Interviewer: A cysteine sits in a loop at this site, between an arginine and a proline, with helices nearby offering both hydrophobic and charged side chains. The target is a bacterial UPF0033 domain-containing protein, and the binder is an antibody Fv.

Target sequence: MLETADSEVDARGLRCPMPLLKAKRALNALAPGQALAVLATDSGSVRDFAVFCEQSGHELLFSDERDGVYRYLLRKV

Starting design: VH: QVQLQQSGPRLVRPSQTLSLTCAISGDSVSASGVMWSWIRQSPSRGLEWLGRTYYHYRLRNDYAVSVKSRITVNPDTSRNQFTLQLNSVTPEDTALYYCARINWADTDFYIDYWGQGTLVTVSS VL: QSALTQPASVSGSPGQSITISCTGTSSNIGSDGFVSWYQQHPDKAPKVLLYDVSKRPSGVSSRFSGSKSGNTASLTISGLQAEDQADYHCSSDTTTDEWVFGGGTKLTVL

Modelled complex:
């Protein structure tokens, strides 16, 4: 269930801070309990999403990297 | 509250460097959640974003593809200002130049403060 | 030539509603870009009216509303007033290297 997102943002090829900005916008459009998947290639996105979720209270359910592609799953609280 | 005050020459010769300064009051050039930008306006090209400087974990710069090879935007924390340097100007660079603050805190992303504008003419 | 196309001029009478269009491509307005609208009175710097298509910053009248469909964004001004006479610029920002503007629309209030 949690591996299935309600919305997706593909931010590959975008530099900081665009992945974060696009994710914030997409997450703001979701209802509490819904999940957002994000793809990025900028390594700065790792800290961006970790800090964003900690400060906002939204959940960072999944965070990983493979071959320069970063994947995130966020749940709106 | 926040004010952006521009200064710099109004006439620049072709092939020279255009240099403008934007002094900030009511905020810090090193503040988080904002970006400091240069935008110009001309009858033939309308509004055109040139570049920005900001702090996000480290100093960062983004430049428009059209001027990337010729532009530098730098902060100066000691004077609380930021600058534009545009190299190798031609008459096509004649425009009204604005400095601006971009608000990107929270889910915002827009220009919330503009300088007064500086009309720069590039001519022999 | 502006990357975004706006009508050169639009006119309306006090109390009417008018709409200004801003047409781009699938790579800017038609994509997941950030669309903003700016108002500019003569000899003044632009001022933000809307960001992210339809959001209003604090202090901007609810008479200004925005929408997007396909490759076209729209600014609607309801209850037109004399002080709305100005130039209106749309913009789209999709990457860190490109923030594009429309050519501007001159609104005349008759």
């Amino acid at each position: 269930m949690l591996e299935t997102a309600d919305s997706e943002v593909d931010a590959r090829g975008l530099r900081c801070p665009m992945p974060l900005l696009k994710a914030k916008r997409a997450l703001n459009a979701l209802a509490p309990g819904q999940a957002l998947a994000v793809l990025a290639t900028d390594s700065g996105s790792v800290r961006d999403f970790a800090v964003f979720c900690e400060q906002s209270g939204h959940e960072l359910l999944f965070s990983d990297e493979r071959d320069g592609v970063y994947r995130y799953l966020l749940r709106k609280v | 509250q926040v004010q952006l005050q521009q200064s710099g020459p109004r006439l620049v010769r072709p092939s020279q460097t255009l240099s403008l300064t934007c002094a900030i009051s009511g905020d810090s050039v090193s503040a988080s959640g904002v970006m400091w930008s240069w935008i110009r306006q001309s009858p033939s090209r309308g509004l055109e974003w040139l570049g920005r400087t900001y702090y996000h974990y480290r100093l960062r710069n983004d430049y428009a593809v059209s001027v990337k090879s010729r532009i530098t935007v730098n902060p100066d924390t000691s004077r609380n200002q930021f600058t534009l340097q545009l190299n190798s100007v031609t008459p096509e660079d004649t425009a009204l130049y604005y400095c601006a603050r971009i608000n990107w805190a929270d889910t915002d992303f827009y220009i919330d403060y503009w300088g007064q504008g500086t009309l720069v003419t590039v001519s022999s | 030539q502006s990357a975004l196309t706006q009508p050169a001029s639009v006119s309306g009478s006090p109390g009417q509603s008018i709409t200004i269009s801003c047409t781009g491509t699938s790579s800017n307005i038609g994509s997941d870009g950030f669309v903003s609208w700016y108002q500019q009175h003569p000899d003044k710097a632009p001022k933000v009216l809307l960001y992210d298509v339809s959001k209003r910053p604090s202090g901007v009248s609810s008479r200004f509303s925005g929408s997007k469909s396909g490759n076209t964004a729209s600014l609607t001004i309801s209850g037109l007033q004399a002080e709305d006479q100005a130039d209106y610029h749309c913009s789209s920002d999709t990457t860190t290297d490109e923030w594009v503007f429309g050519g501007g629309t001159k609104l005349t209030v008759l």

How do they meet?

Designer: All structures and outcomes here are computed, not measured. Numbering is sequential along each chain; binder residues carry VH or VL, and the rest are the target's. VH Y54 lies against P17 in the loop, while VH F109 and VL F34 meet helical L21. VL aspartates pair with R15, K22 and R25, and VH H56 and VH Y57 hydrogen-bond to D48. This design is our reference until a trial beats it.

Interviewer: Do VH H56Y, VH F109D, VL D32G and VL T96K together compromise recognition?

Designer: Yes, severely, in the prediction. The old residues touch D48, L21, K22, R25, R15 and M18, spanning much of the site. The variant has no reliable placement on the target, so its contacts are unknown, and no single substitution can be blamed.

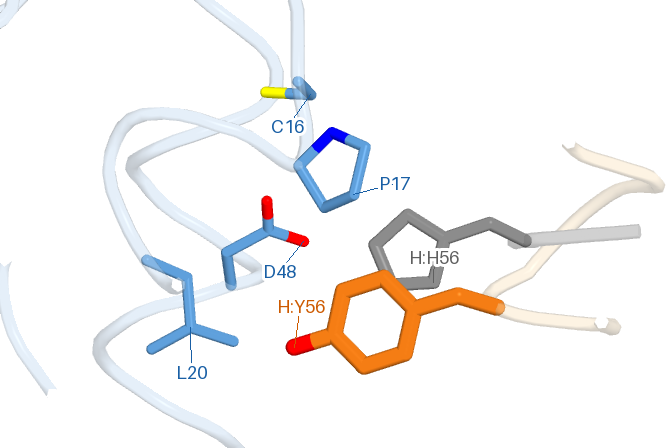
VH H56Y is shown near C16, P17, L20 and D48, with the old side chain gray, the new one orange and target residues blue. Here and below, any dashes link polar atoms that lie close in one sampled model; a bond that most other predictions lack is treated as absent in the text.

Interviewer: What's the effect of VH Y57R, VH W104N, VL T96I and VL D97N?

Designer: Neutral, as modelled. VH R57 forms a salt bridge with D48 but sits near positive R47. VH N104 gives up most of the tryptophan's packing on P17 and L21, and VL I96 loses contact with R15 and M18. VL N97 trades a salt bridge with R15 for a hydrogen bond to its backbone. Gains and losses may cancel.

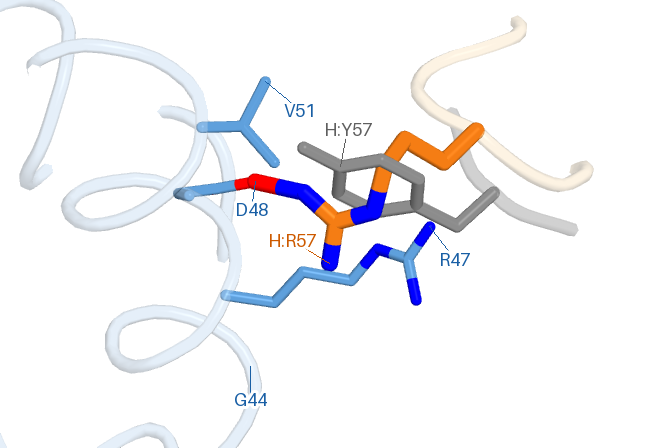
VH Y57R is shown with target G44, R47, D48 and V51.

Interviewer: Is binding gained or reduced with VH Y57K, VL D32G, VL G33D and VL T95D?

Designer: Neither; predicted binding is about the same. The salt bridges to K22 and R25 pass from VL position 32 to the new aspartate next door, which plausibly compensates. VH K57 keeps contact with R47 but loses D48, and VL D95 only grazes L14, where the threonine packs.

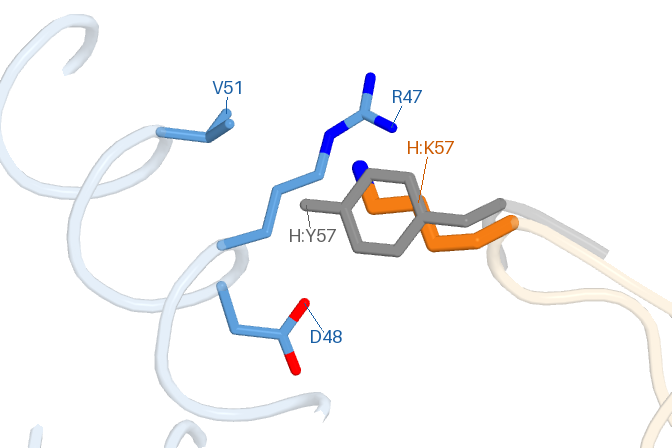
VH Y57K is shown with target R47, D48 and V51.

Interviewer: Does the VL G33E variant hold on more tightly?

Designer: Seemingly not; its modelled grip stays similar. The glutamate in CDR-L1 keeps the glycine's backbone hydrogen bond to R25 and adds a salt bridge with K22. However, VL D32 loses its bonds to R25, so the extra acid appears mostly to redistribute contacts.

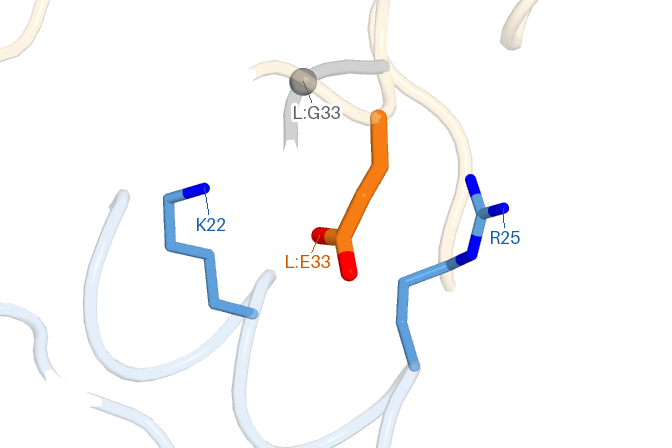
VL G33E is shown with target K22 and R25.

Interviewer: What happens to binding with VL T95L?

Designer: It is predicted to go up. In CDR-L3, the threonine rests on L14, whereas leucine reaches M18 and K22. A larger nonpolar side chain plausibly suits the methionine and the lysine's hydrocarbon stem. Contacts also shift elsewhere, including a new hydrogen bond from the VH A105 backbone to K24. This variant becomes the reference.

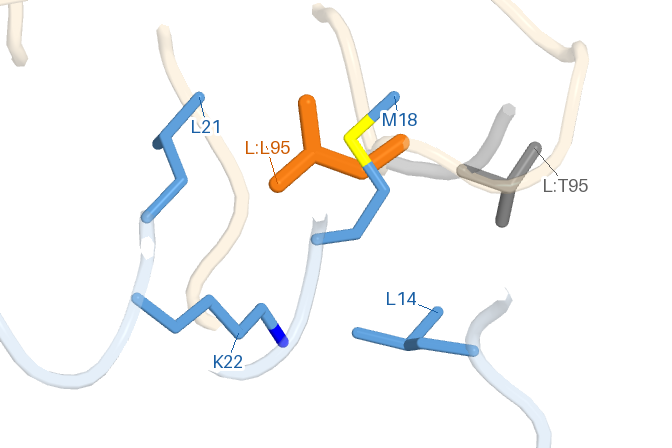
VL T95L is shown with target L14, M18, L21 and K22.

Interviewer: Does adding VL G33D compromise recognition?

Designer: Yes, predicted recognition suffers. The glycine's backbone hydrogen bond to R25 disappears, and the aspartate hardly reaches that arginine. Unlike in the earlier combination containing this substitution, VL D32 is still present, so the neighboring aspartates may get in each other's way.

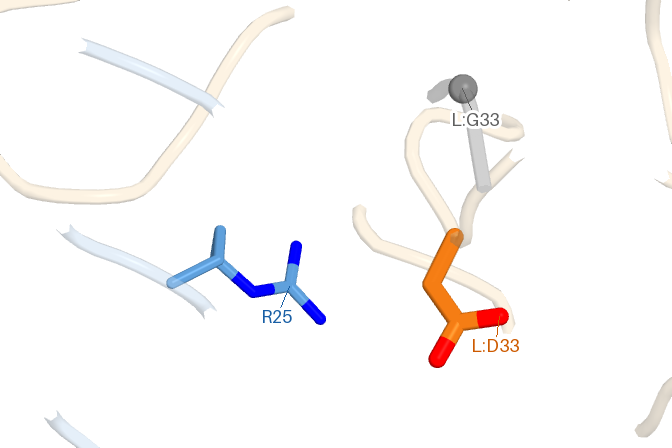
VL G33D is shown with target R25, the old binder laid onto the new pose.

Interviewer: What's the effect of VH H56L, VH Y57D, VL D32Q and VL F34T?

Designer: Negative, and strongly so in the prediction. The substitutions remove the histidine bonded to D48, the tyrosine against R47, the acid paired with K22 and the ring covering L21 and R25. No dependable pose emerges, so I can't separate their effects.

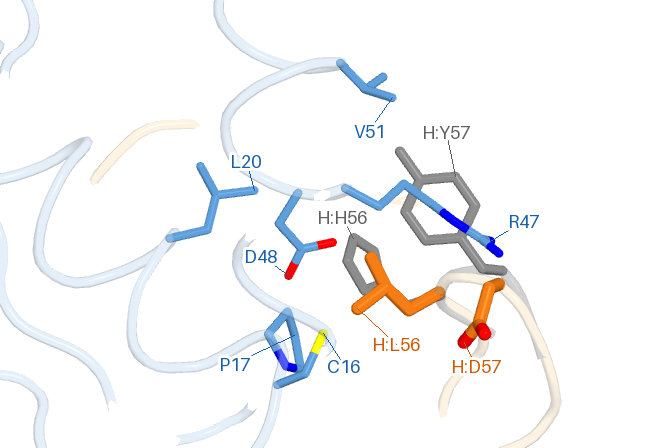
VH H56L and VH Y57D are laid onto the earlier design's pose, beside target C16, P17, L20, R47, D48 and V51.

Interviewer: Is binding gained or reduced with VH F109D alone?

Designer: Greatly reduced, by prediction, with no trustworthy pose. In the reference, this CDR-H3 phenylalanine lies against L21. Aspartate probably fails because it removes hydrophobic cover and brings a charge that is costly to bury beside leucine.

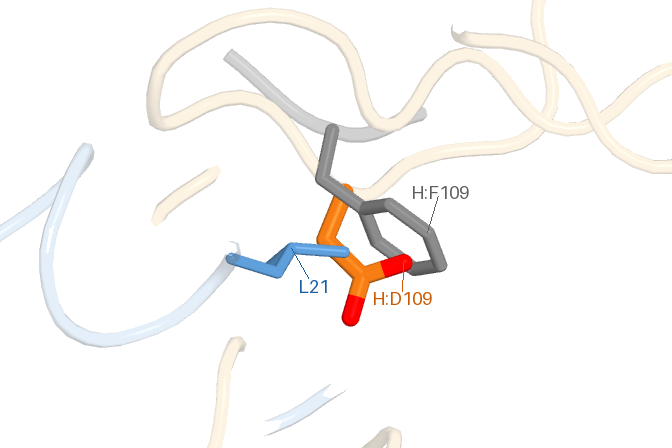
VH F109D is laid onto the earlier design's pose, beside target L21.

Interviewer: Does the VL D32Y variant grip the target more tightly?

Designer: Seemingly not; its computed grip loosens sharply. The aspartate has a salt bridge with K22 and a backbone hydrogen bond to R25, while tyrosine offers only a backbone bond to K22. VL L95 also comes away from M18 and K22. Lost charge and added bulk may both contribute.

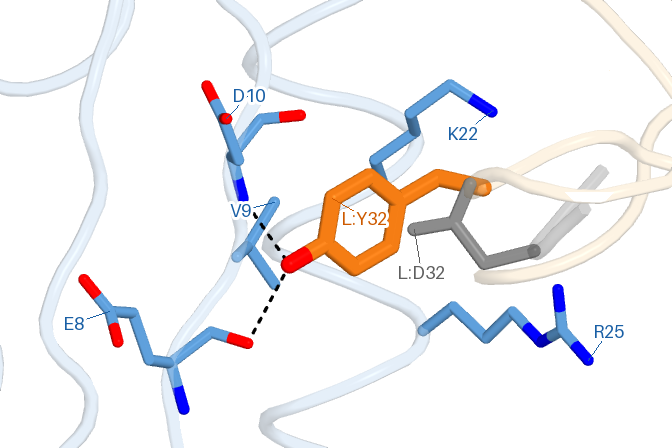
VL D32Y is shown with target E8, V9, D10, K22 and R25.

Interviewer: What happens to binding with VH Y57R, VH W104Y, VH T107V and VH F109N?

Designer: It is expected to go down. VH R57 adds a salt bridge with D48, VH Y104 keeps the packing on P17 and L21 but loses a backbone bond to K24, and VH V107 shifts from N28 to K24 and R25. VH N109 makes no lasting contact. Losing the phenylalanine against L21 is a plausible cause, though this trial doesn't isolate it.

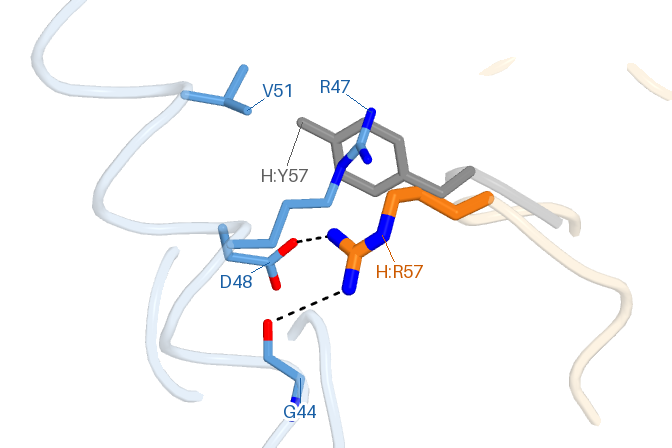
VH Y57R is shown with target G44, R47, D48 and V51.

Interviewer: Do VH Y54L, VH Y57D, VH D106E and VH F109D compromise recognition?

Designer: Yes, predicted recognition is badly compromised, and the complex can't be placed with confidence. The aromatic rings facing P17, R47 and L21 all go, while VH D106 only brushes K24 to begin with. VH F109D is damaging alone, so this says little about the others.

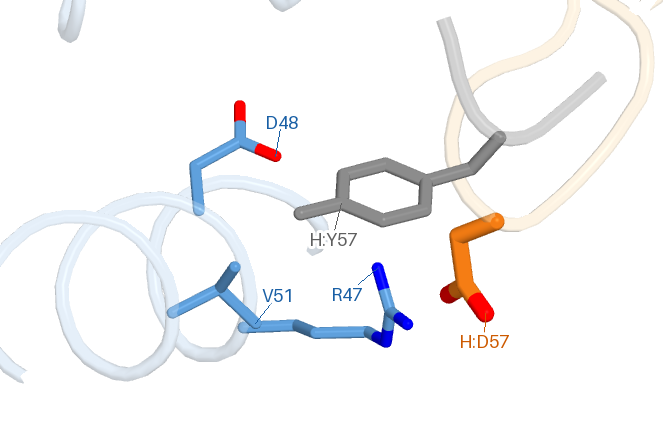
VH Y57D is shown with target R47, D48 and V51.

Interviewer: How does VL D32A affect binding?

Designer: Negatively, as computed. Alanine keeps the backbone hydrogen bond to R25 but cannot form the salt bridge with K22, and VL G33 loses its own bond to R25. Since a small replacement also hurts, the charge itself appears useful.

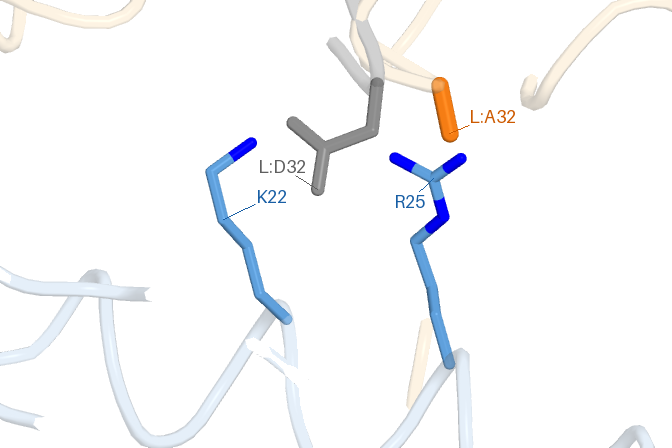
VL D32A is shown with target K22 and R25.

Interviewer: Is binding gained or reduced with VL D97N alone?

Designer: Gained, according to the prediction. The salt bridge with R15 gives way to hydrogen bonds with the backbone of G13 and R15, plus packing against L14 and R15. Asparagine can donate hydrogen bonds where charged aspartate cannot, which may suit this loop's backbone. VH Y54 also gains a bond to the C16 backbone. The reference now carries VL T95L and VL D97N.

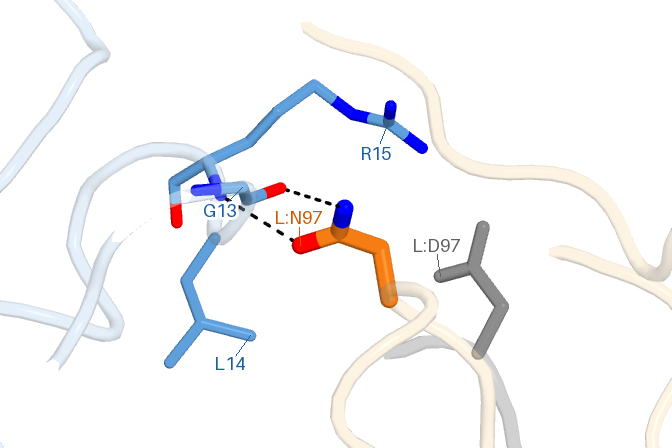
VL D97N is shown with target G13, L14 and R15.

Interviewer: Does a variant with VH Y54M, VH D106A, VL S31E and VL T94K hold on more tightly?

Designer: Seemingly not; its predicted hold is far weaker. Methionine still touches P17 but lacks the tyrosine's hydrogen bond to the C16 backbone, and VH H56 leaves P17. The other substituted positions make marginal contact at most, before or after. That points toward VH Y54M without proving it.

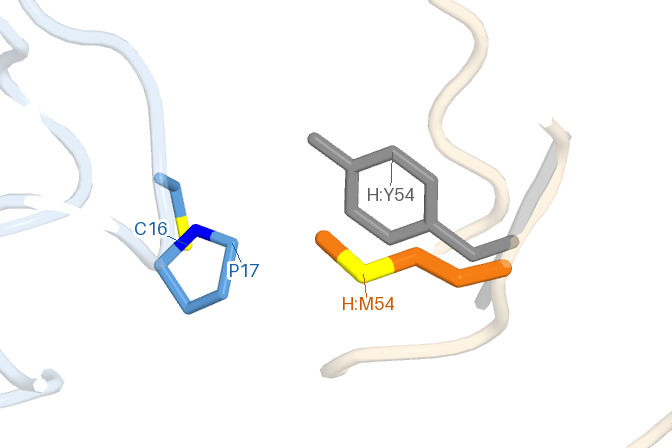
VH Y54M is shown with target C16 and P17.

Interviewer: What happens to binding with VH Y55F?

Designer: It likely stays put, going by the prediction. Neither ring at this CDR-H2 position keeps in contact with the target, so the hydroxyl seems to matter little. The reference retains tyrosine.

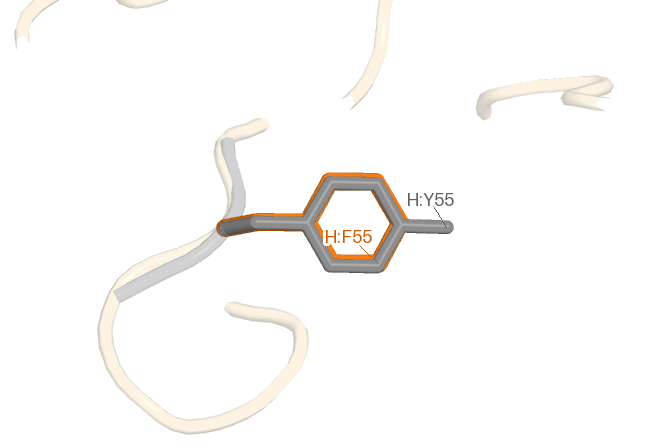
VH Y55F is shown with no target residue close enough to be drawn.

Interviewer: Does VH Y54E compromise recognition?

Designer: Yes, modelled recognition falls steeply. Glutamate keeps neither the packing on P17 nor the hydrogen bond to the C16 backbone, and VH H56 loses both P17 and D48. Aromatic rings stack well against proline, so tyrosine may both fit this loop and steady its own neighbors.

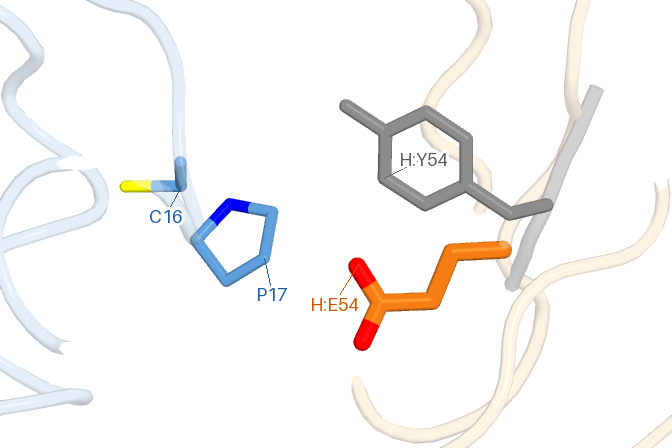
VH Y54E is shown with target C16 and P17.

Interviewer: What's the effect, of VH Y57R, VH R58K, VH W104N and VL L95T?

Designer: Positive, in the prediction. VH R57 stays against R47, despite their like charges, and adds a salt bridge with D48. VH position 58 has no stable contact either way, and VH N104 only skims P17 and L21, where tryptophan packs. VL L95 now merely grazes G13 and L14, as does the restored threonine.

The salt bridge may help, but VH Y57R also appears in a neutral trial and a losing one, so the contacts don't fully explain the gain. All four substitutions enter the reference.

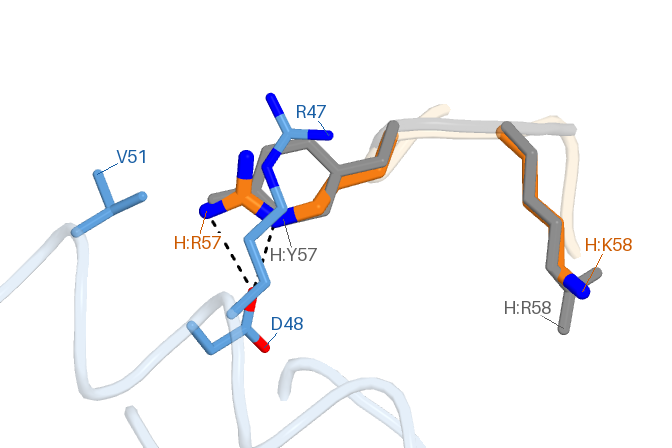
VH Y57R and VH R58K are shown with target R47, D48 and V51.

Interviewer: Is binding gained or reduced with VL D52W?

Designer: Reduced, as modelled. The CDR-L2 aspartate forms a salt bridge with R25, whereas tryptophan simply lies against it. Charge pairing appears to be worth more here than a broad ring, and the reference keeps aspartate.

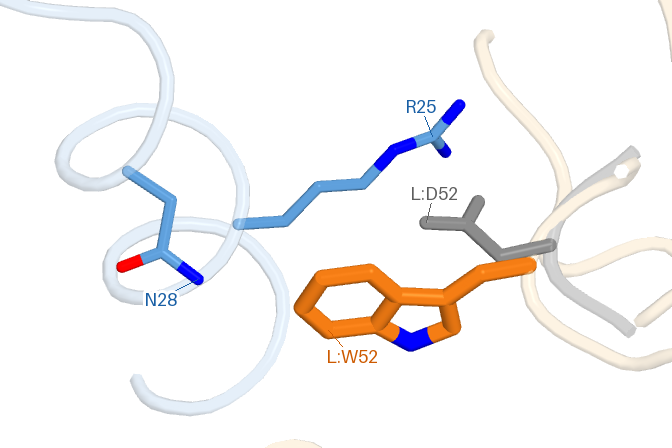
VL D52W is shown with target R25 and N28.

Interviewer: Which design comes out best overall?

Designer: The one carrying VH Y57R, VH R58K, VH W104N and VL D97N, with VL position 95 back at threonine. It is predicted to bind far better than the start, with a confidently modelled interface.

Final design: VH: QVQLQQSGPRLVRPSQTLSLTCAISGDSVSASGVMWSWIRQSPSRGLEWLGRTYYHRKLRNDYAVSVKSRITVNPDTSRNQFTLQLNSVTPEDTALYYCARINNADTDFYIDYWGQGTLVTVSS VL: QSALTQPASVSGSPGQSITISCTGTSSNIGSDGFVSWYQQHPDKAPKVLLYDVSKRPSGVSSRFSGSKSGNTASLTISGLQAEDQADYHCSSDTTTNEWVFGGGTKLTVL

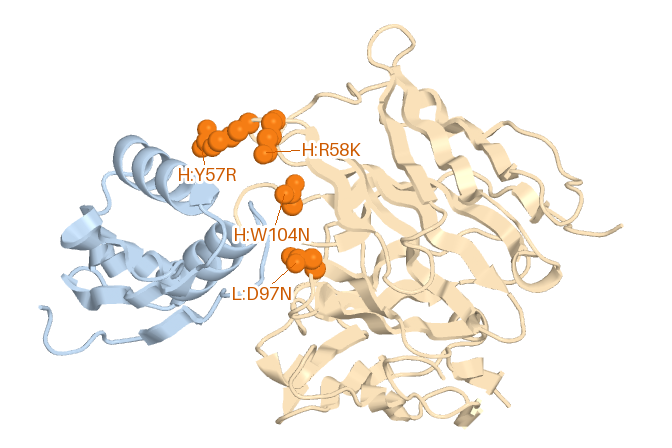
The whole final complex is shown with the target pale blue, the binder pale orange and side chains that differ from the start as orange spheres.

Interviewer: What does this target want from a binder?

Designer: The predictions favor aromatic side chains over its hydrophobic center: VH Y54 against P17, with a hydrogen bond to the C16 backbone, and VH F109 against M18 and L21. VL F34 covers the same helix, though no trial changes it alone.

Around that center, they favor acids at VL positions 32 and 52 for the basic patch of K22 and R25, and a neutral amide at VL position 97 for the backbone of G13 and R15. VH H56 and VH R57 give D48 polar partners, although their individual value is less certain. The large ring at VH position 104 appears dispensable in the combinations tried.

They argue against acids at VH positions 54 and 109, against removing the VL acids facing K22 and R25 without a nearby replacement, and against expecting any gain from crowding another acid beside VL D32.